# Designing a minibinder for a DUF2479 domain-containing protein

The target is a DUF2479 domain-containing protein from the Terrabacteria group.

Target sequence: MQKPMPVAVTNIAGNITHQPAYMTIVLNDHKYSTARKKTPFILKALNEGAAAHGRLTITPSRLSLADERGQVFQTLAPTSAAITDVQLGLYRSIVRQLGNGVRMKARYTLAVTLMTPSASYQLLNTDLAVIEPLIAWIKDYQLHLTDPLQLATSDLDWLNLTTAQFEALTKGTKYFTWQQTIGAHW

Starting binder sequence: SQFERDLETLRIVVRMVLRGQGVPEDSPLGRKLFRDAEKVAKEIKKEGLKVEDELDEFTEYLNVKIILSQ

Co-folded model of the target and the binder:
Amino acid sequence: MQKPMPVAVTNIAGNITHQPAYMTIVLNDHKYSTARKKTPFILKALNEGAAAHGRLTITPSRLSLADERGQVFQTLAPTSAAITDVQLGLYRSIVRQLGNGVRMKARYTLAVTLMTPSASYQLLNTDLAVIEPLIAWIKDYQLHLTDPLQLATSDLDWLNLTTAQFEALTKGTKYFTWQQTIGAHW
Amino acid sequence: SQFERDLETLRIVVRMVLRGQGVPEDSPLGRKLFRDAEKVAKEIKKEGLKVEDELDEFTEYLNVKIILSQ
Repeated sequence: MQKPMPVAVTNIAGNITHQPAYMTIVLNDHKYSTARKKTPFILKALNEGAAAHGRLTITPSRLSLADERGQVFQTLAPTSAAITDVQLGLYRSIVRQLGNGVRMKARYTLAVTLMTPSASYQLLNTDLAVIEPLIAWIKDYQLHLTDPLQLATSDLDWLNLTTAQFEALTKGTKYFTWQQTIGAHW
Repeated sequence: SQFERDLETLRIVVRMVLRGQGVPEDSPLGRKLFRDAEKVAKEIKKEGLKVEDELDEFTEYLNVKIILSQ
């Protein structure tokens, strides 16, 4: 049965305007790594665009989006004319706990959407330490920020975010979910 | 059979992700993700792969699909 969504792209460059991509973010000479880099068997098996792994590099003069091989496929100026809005969100993901078969845990993921006059680029990054530097960068360059979770004024310890903190933070927004007990192991 | 064991492993992962995200197993999205588990199990068998090597990427796929549904 054919899927209704546009997929079948083989790299991040062709896919990122249609669905989110995991991106390592390099900002202020600091690297904020994200979810693992992996061969995309699942994309082949399902003929769907799953998130691929790329890189966003931010320098004073530009933003560069590169694929998993390091090929830059998009460059943006850090100006309000080129980037009309930056939107921030935070998702809860359920991922495997290392070395424990199918044991699962919550992992929180920053979503960054870069809006331009011609397209939007939705990026995911699992190193939440990037939140504060990224917001500082947005303010320094006077870019418009859409921040429905008010991440810019939060004093939460992002590296130790709890289920209760996530649910309180996201209540009333599309990011809110009720987590059932997922157990330590199945 | 190995296929049946691999499929059960993938279904467990789907169930755990759905429960952790509060998505009902019998929703349109839940049913789709279980069908996807079967497609992945078939491809693992076809390609002679080990399901354990694909679980992390499958899990990431599930989470992205749920994000897209919101």

All structures and binding outcomes here are computed predictions, not experimental measurements.

## Along the target's strands

The first mutant of the binder is M16→W + L55→D. M16, in helix 1, rests against the target's V102, M104 and W186, while L55, in helix 3, lies along the target's R96. The mutant ranks far worse than the starting design and has no reliable predicted placement. Tryptophan may be too bulky, or aspartate may sacrifice useful nonpolar contact.

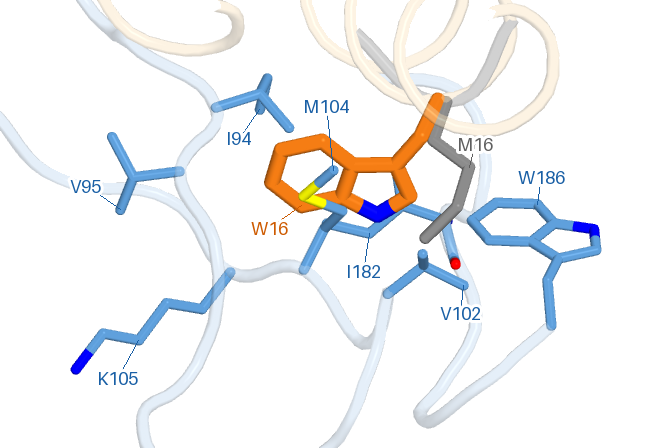
M16→W overlaid on the earlier pose near target V102, M104 and W186, with the old side chain gray, the new one orange and target residues blue. These views use one predicted model apiece and draw its polar contacts as dashes; a bond that most other predictions lack is treated as absent in the text.

Next comes Q21→V + V40→A + K65→R + I67→T. Q21 hydrogen-bonds to the target's R92 backbone and touches its I94, and V40 meets target I42 and L46. K65 forms a salt bridge with target E48, and I67 touches target Y91. This combination is expected to reduce affinity, and its binding geometry is uncertain. Lost hydrophobic surface at positions 40 and 67 is one possible cause.

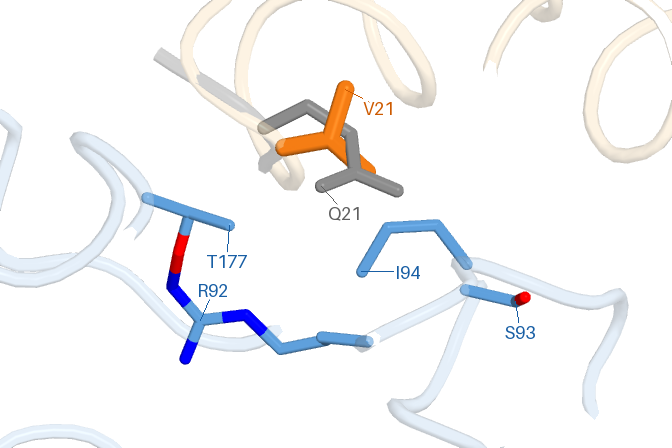
Q21→V beside target R92, S93 and I94.

D56→E lengthens a helix 3 side chain that forms a salt bridge with target R96. The mutant ranks worse and cannot be placed with confidence. Since the charge is unchanged, the result suggests that this site prefers aspartate's shorter reach.

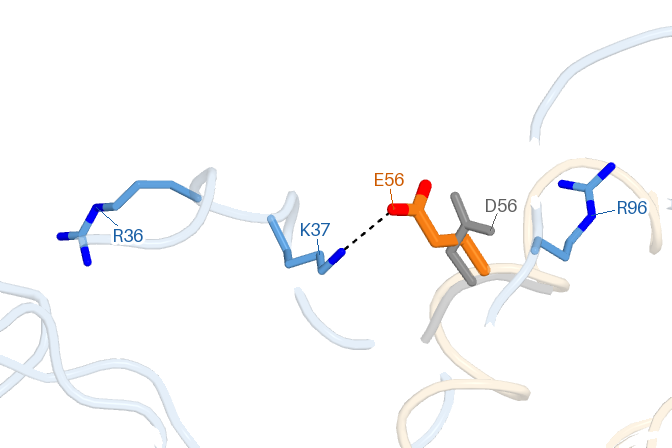
D56→E near target R36, K37 and R96.

M16→S + Q21→E + V40→R + E54→Y alters the contacts with the target's M104 patch, R92 backbone, I42/L46 pair and F41, respectively. A much weaker binder is expected, with no dependable model of the complex. Serine and arginine both replace hydrophobic side chains that faced nonpolar surfaces, a plausible cost, although no substitution is isolated.

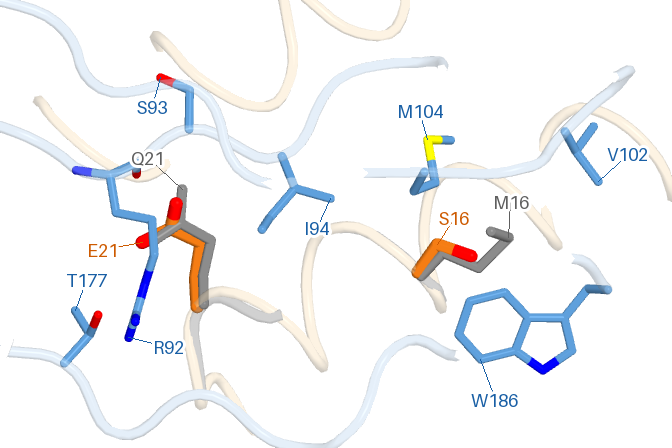
M16→S and Q21→E overlaid on the earlier pose near target R92, I94, M104 and W186.

Q21→M, on its own, replaces the helix 1 glutamine that touches target I94 and bonds to the R92 backbone. It is expected to enhance affinity, and the mutant becomes the best design so far. M21 gives up the hydrogen bond and settles against target S93. A flexible, uncharged side chain may fit this strand well without the cost of stripping water from an amide.

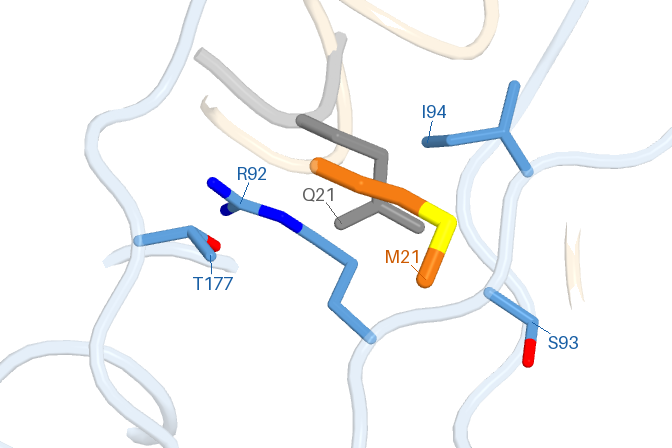
Q21→M beside target R92, S93 and I94.

## Helix 3 and the target's Q19 loop

In I12→M + V17→F + Y61→F + L68→K, the original helix 1 residues touch target V102 and W186 (from I12) and I94 (from V17). In helix 3, Y61 meets target I42, L46 and A50, and L68 meets target Q19. The mutant ranks far below the best design so far. Without a trustworthy pose, crowding by F17 is only one candidate explanation.

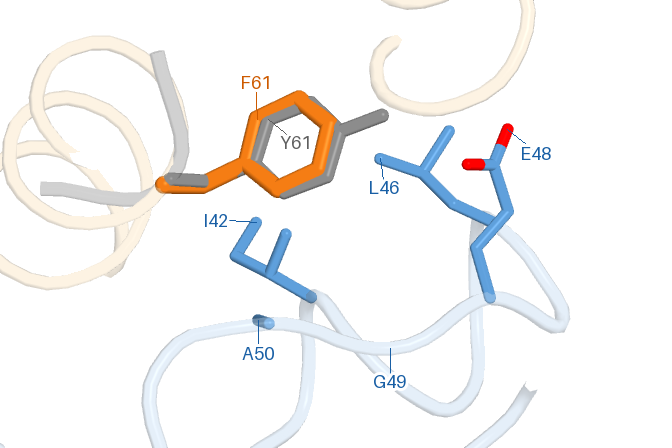
Y61→F overlaid on the earlier pose near target I42, L46, E48 and A50.

E25→P + L68→Q changes a binder loop residue with no steady target contact, along with the leucine beside target Q19. This mutant is expected to be a stronger binder, and both substitutions are carried forward. Q68 touches target Q19 and P20 and hydrogen-bonds to the H18 backbone, while binder Y61 loses contact with target I42. Glutamine may suit the exposed backbone here, but P25, still without a steady contact, could also help by stiffening its loop.

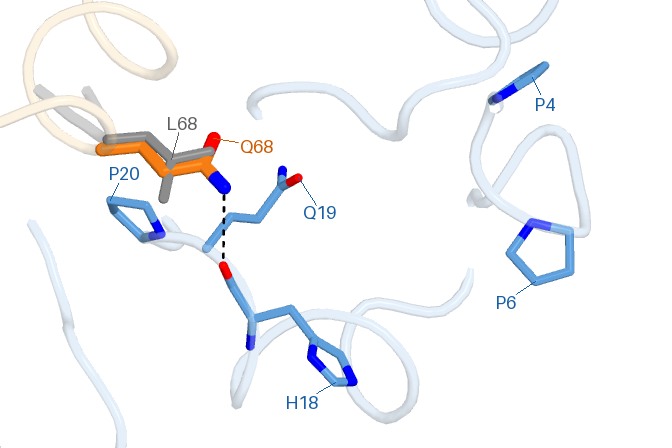
L68→Q beside target H18, Q19 and P20.

## Around the target's F41

E47→N removes a charge from a helix 2 position that has no lasting contact with the target. The ranking is essentially unchanged, so E47 stays. N47 reaches target F41, but a small polar group probably gains little against an aromatic ring.

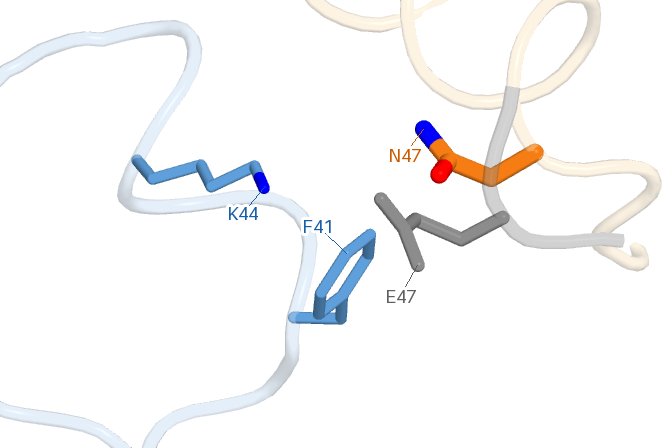
E47→N near target F41 and K44.

E54→T shortens a helix 3 residue lying against target F41. Predicted affinity is about the same, and the substitution is not kept. T54 preserves the contact, and binder E57 gains a hydrogen bond to the target's I42 backbone. The charge at position 54 appears dispensable.

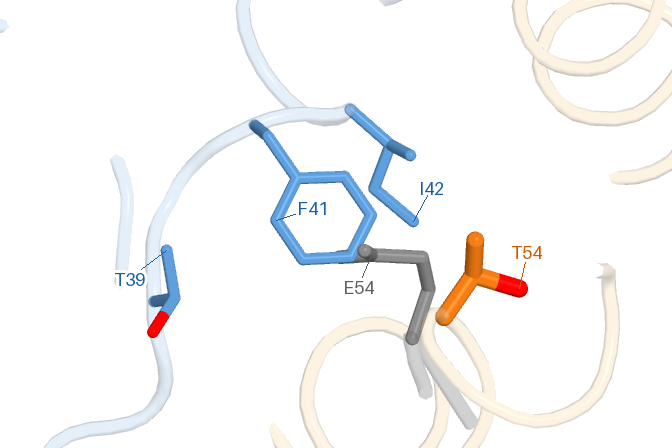
E54→T near target T39, F41 and I42.

E47→K + Y61→N reverses the charge at the noncontacting position 47 and replaces the tyrosine touching target L46. The mutant ranks level with the best design so far and is set aside. K47 reaches target F41, whereas N61 only grazes target L43, L46 and A50. Binder E52 now touches target N100 and hydrogen-bonds to the G101 backbone, so gains and losses may cancel.

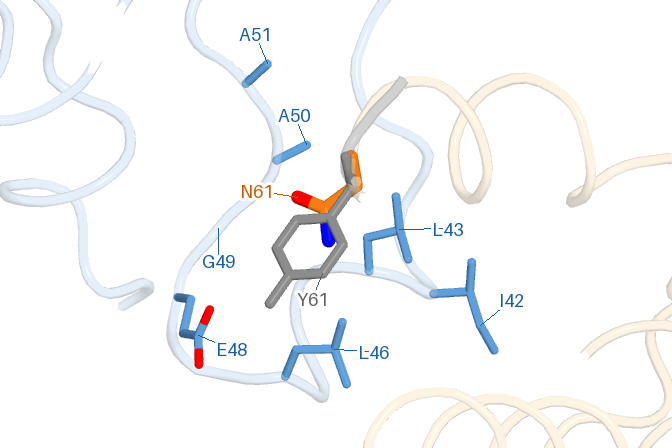
Y61→N near target L43, L46 and A50.

The next mutant is K32→A + E43→L + D53→V + I67→L. K32 brushes target E48, E43 meets target F41 and A45, D53 has no steady partner, and I67 sits against target Y91 and L124. A large reduction in affinity is expected, and the prediction settles on no clear binding mode. The contacts do not reveal which substitution is responsible.

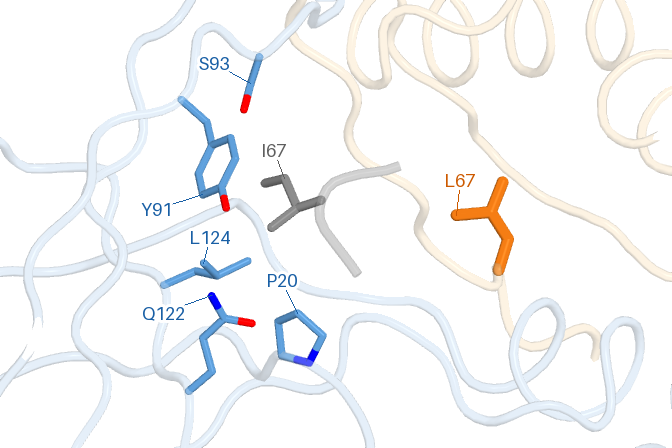
I67→L overlaid on the earlier pose near target Y91, S93 and L124.

M21→E + E43→F + E54→K + T59→I changes the residues touching target S93, F41/A45, F41 and V95, respectively. It ranks much worse, and its position on the target is unresolved. Glutamate at position 21 has now appeared in two poor mutants, hinting that charge is unwelcome there, though other substitutions accompany it both times.

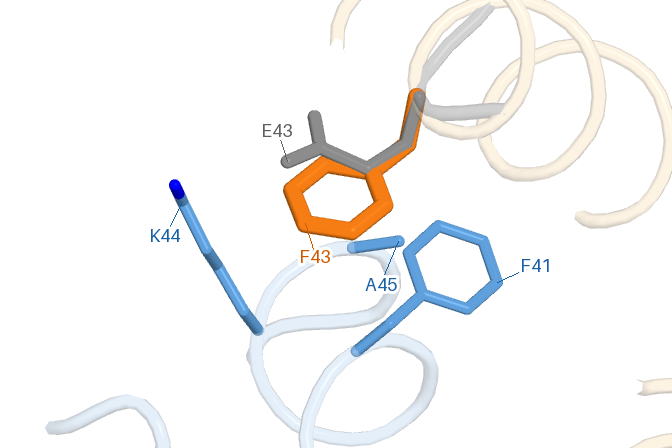
E43→F overlaid on the earlier pose near target F41, K44 and A45.

L49→F enlarges a binder loop residue that touches target F41. Little change in affinity is expected, and leucine is retained. F49 keeps that contact and also reaches target K3, suggesting that there is room for a ring but little reward for it.

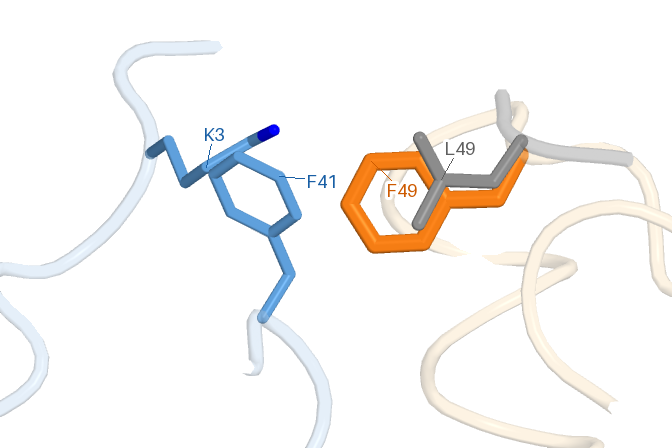
L49→F near target K3 and F41.

## The target's M104 patch and L46 helix

M16→Y + D36→K + E43→F + Q70→S spans all three helices' sides of the interface. At this stage M16 touches target M104 and W186, D36 meets target L46, E43 meets target F41 and A45, and the terminal Q70 touches target Y91. The mutant ranks better and becomes the best design so far.

Y16 lies against target V102 and M104. K36 keeps the L46 contact and forms a salt bridge with target E48, where the starting aspartate had placed like charges close together. F43 covers target F41, I42 and A45, and S70 hydrogen-bonds to target Y91. Binder E57 also reaches target K37, and Y61 bonds to target E48. Better matching of charge and hydrophobic surface probably contributes, but the credit cannot be divided. F43 also appeared in a much poorer mutant, which shows why a combination's result cannot be assigned to each member.

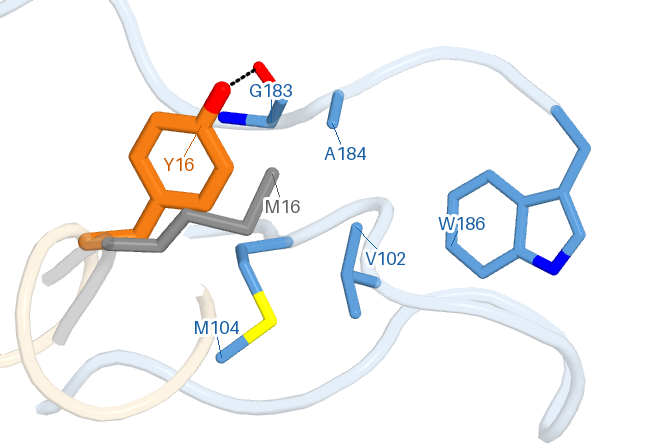
M16→Y near target V102, M104 and W186.

In R11→Q + R19→K + V40→I + V64→H, R11 has no steady target contact, R19 touches target Q180, V40 meets target I42 and L46, and V64 meets target Q19 and Y22. The set is expected to enhance affinity and is carried forward.

Q11 likewise makes no steady contact, K19 shifts to target Q179 and W186, and I40 keeps valine's partners. H64 touches target Q19 and A51 and hydrogen-bonds to the P20 backbone. Elsewhere, binder K39 gains contact with target L46, and E57 trades target K37 for F41 and its backbone. Hydrogen bonds from binder E60 to target Y22 and from Q68 to target H18 disappear. Fuller packing around the target helix and the new histidine bond may outweigh these losses.

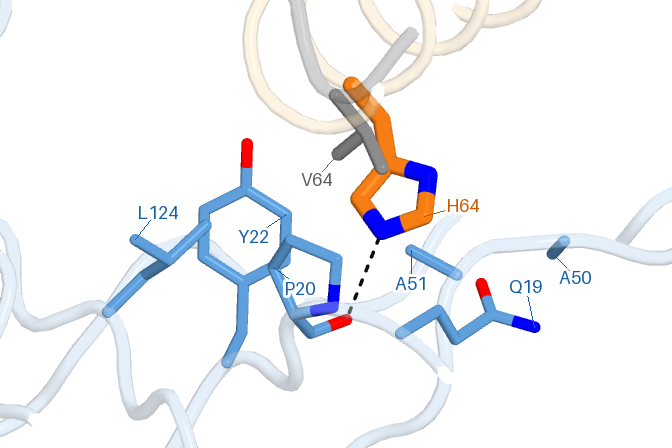
V64→H near target Q19, P20, Y22 and A51.

Y16→F removes the hydroxyl from the ring now touching target V102, M104 and W186. The two designs rank about equally, so tyrosine stays. F16 retains only the M104 contact, while binder E57 gains one with target K38. The hydroxyl seems to matter little.

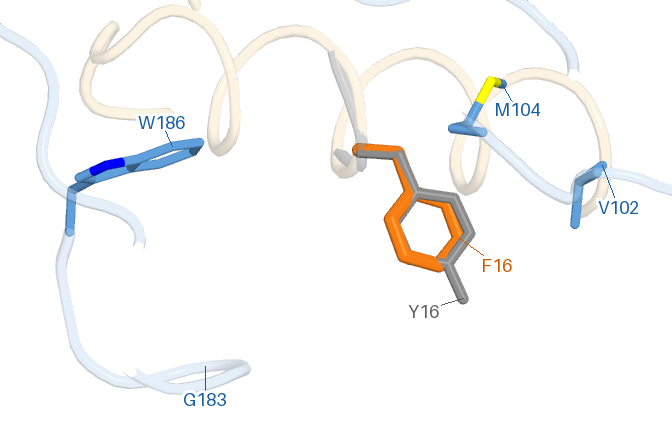
Y16→F near target V102, M104 and W186.

Y16→F + K19→R + M21→R + I40→V combines that ring change with substitutions at residues touching target Q179/W186, R92/S93 and I42/L46, respectively. The mutant is expected to be a far weaker binder. F16 touches target M104 and W186, R19 moves to target T181, and R21 bonds to the target's R92 backbone. V40 loses target I42. Binder E60 gains contact with target R36, but K39 loses target L46 and E57 loses target F41. Because Y16→F alone is neutral, the likelier causes are looser packing at the target helix or the positive charge introduced beside target R92.

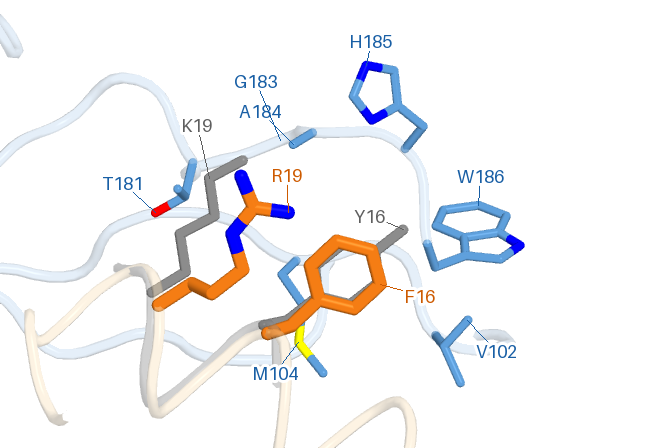
Y16→F and K19→R near target M104, T181 and W186.

## What the target asks of a binder

The best design overall carries R11→Q + M16→Y + R19→K + Q21→M + E25→P + D36→K + V40→I + E43→F + V64→H + L68→Q + Q70→S. It ranks far better than the starting design, and its predicted interface is confident.

Final binder sequence: SQFERDLETLQIVVRYVLKGMGVPPDSPLGRKLFRKAEKIAKFIKKEGLKVEDELDEFTEYLNHKIIQSS

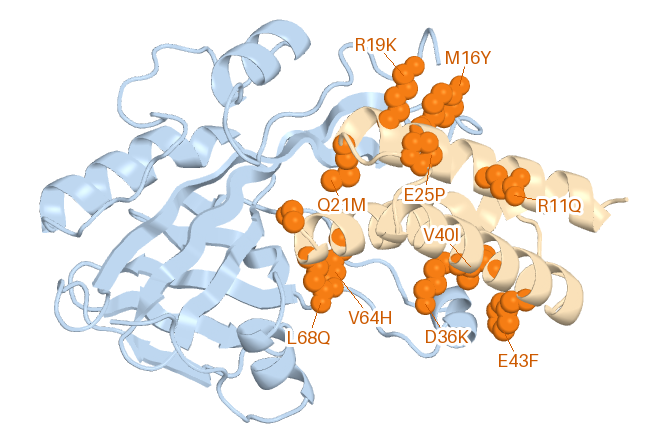
The final complex, with the target pale blue, the binder pale orange and side chains that differ from the start shown as orange spheres.

The predictions favor hydrophobic cover on two target surfaces. Binder I12, V13 and a tyrosine or phenylalanine at 16 serve the V102/M104/W186 patch, while I40, F43 and F58 serve the helix bearing F41, I42 and L46. Methionine at binder position 21, beside target R92 and S93, is the only substitution that improves the ranking on its own.

Around these surfaces, the favored design pairs opposite charges: binder E52 and D56 with target R96, E60 with target R107, and K36 and K65 with target E48. Binder E57, N63 and H64 hydrogen-bond to target backbone, and I67 and S70 meet target Y91. Most of these roles are inferred from the model and not tested individually.

The predictions argue most directly against lengthening binder D56. Evidence from combined substitutions also discourages charge at 21, serine or tryptophan at 16, and small or charged residues at 40. The substitutions tried at binder positions 47, 49 and 54, around target F41, offer no clear predicted gain.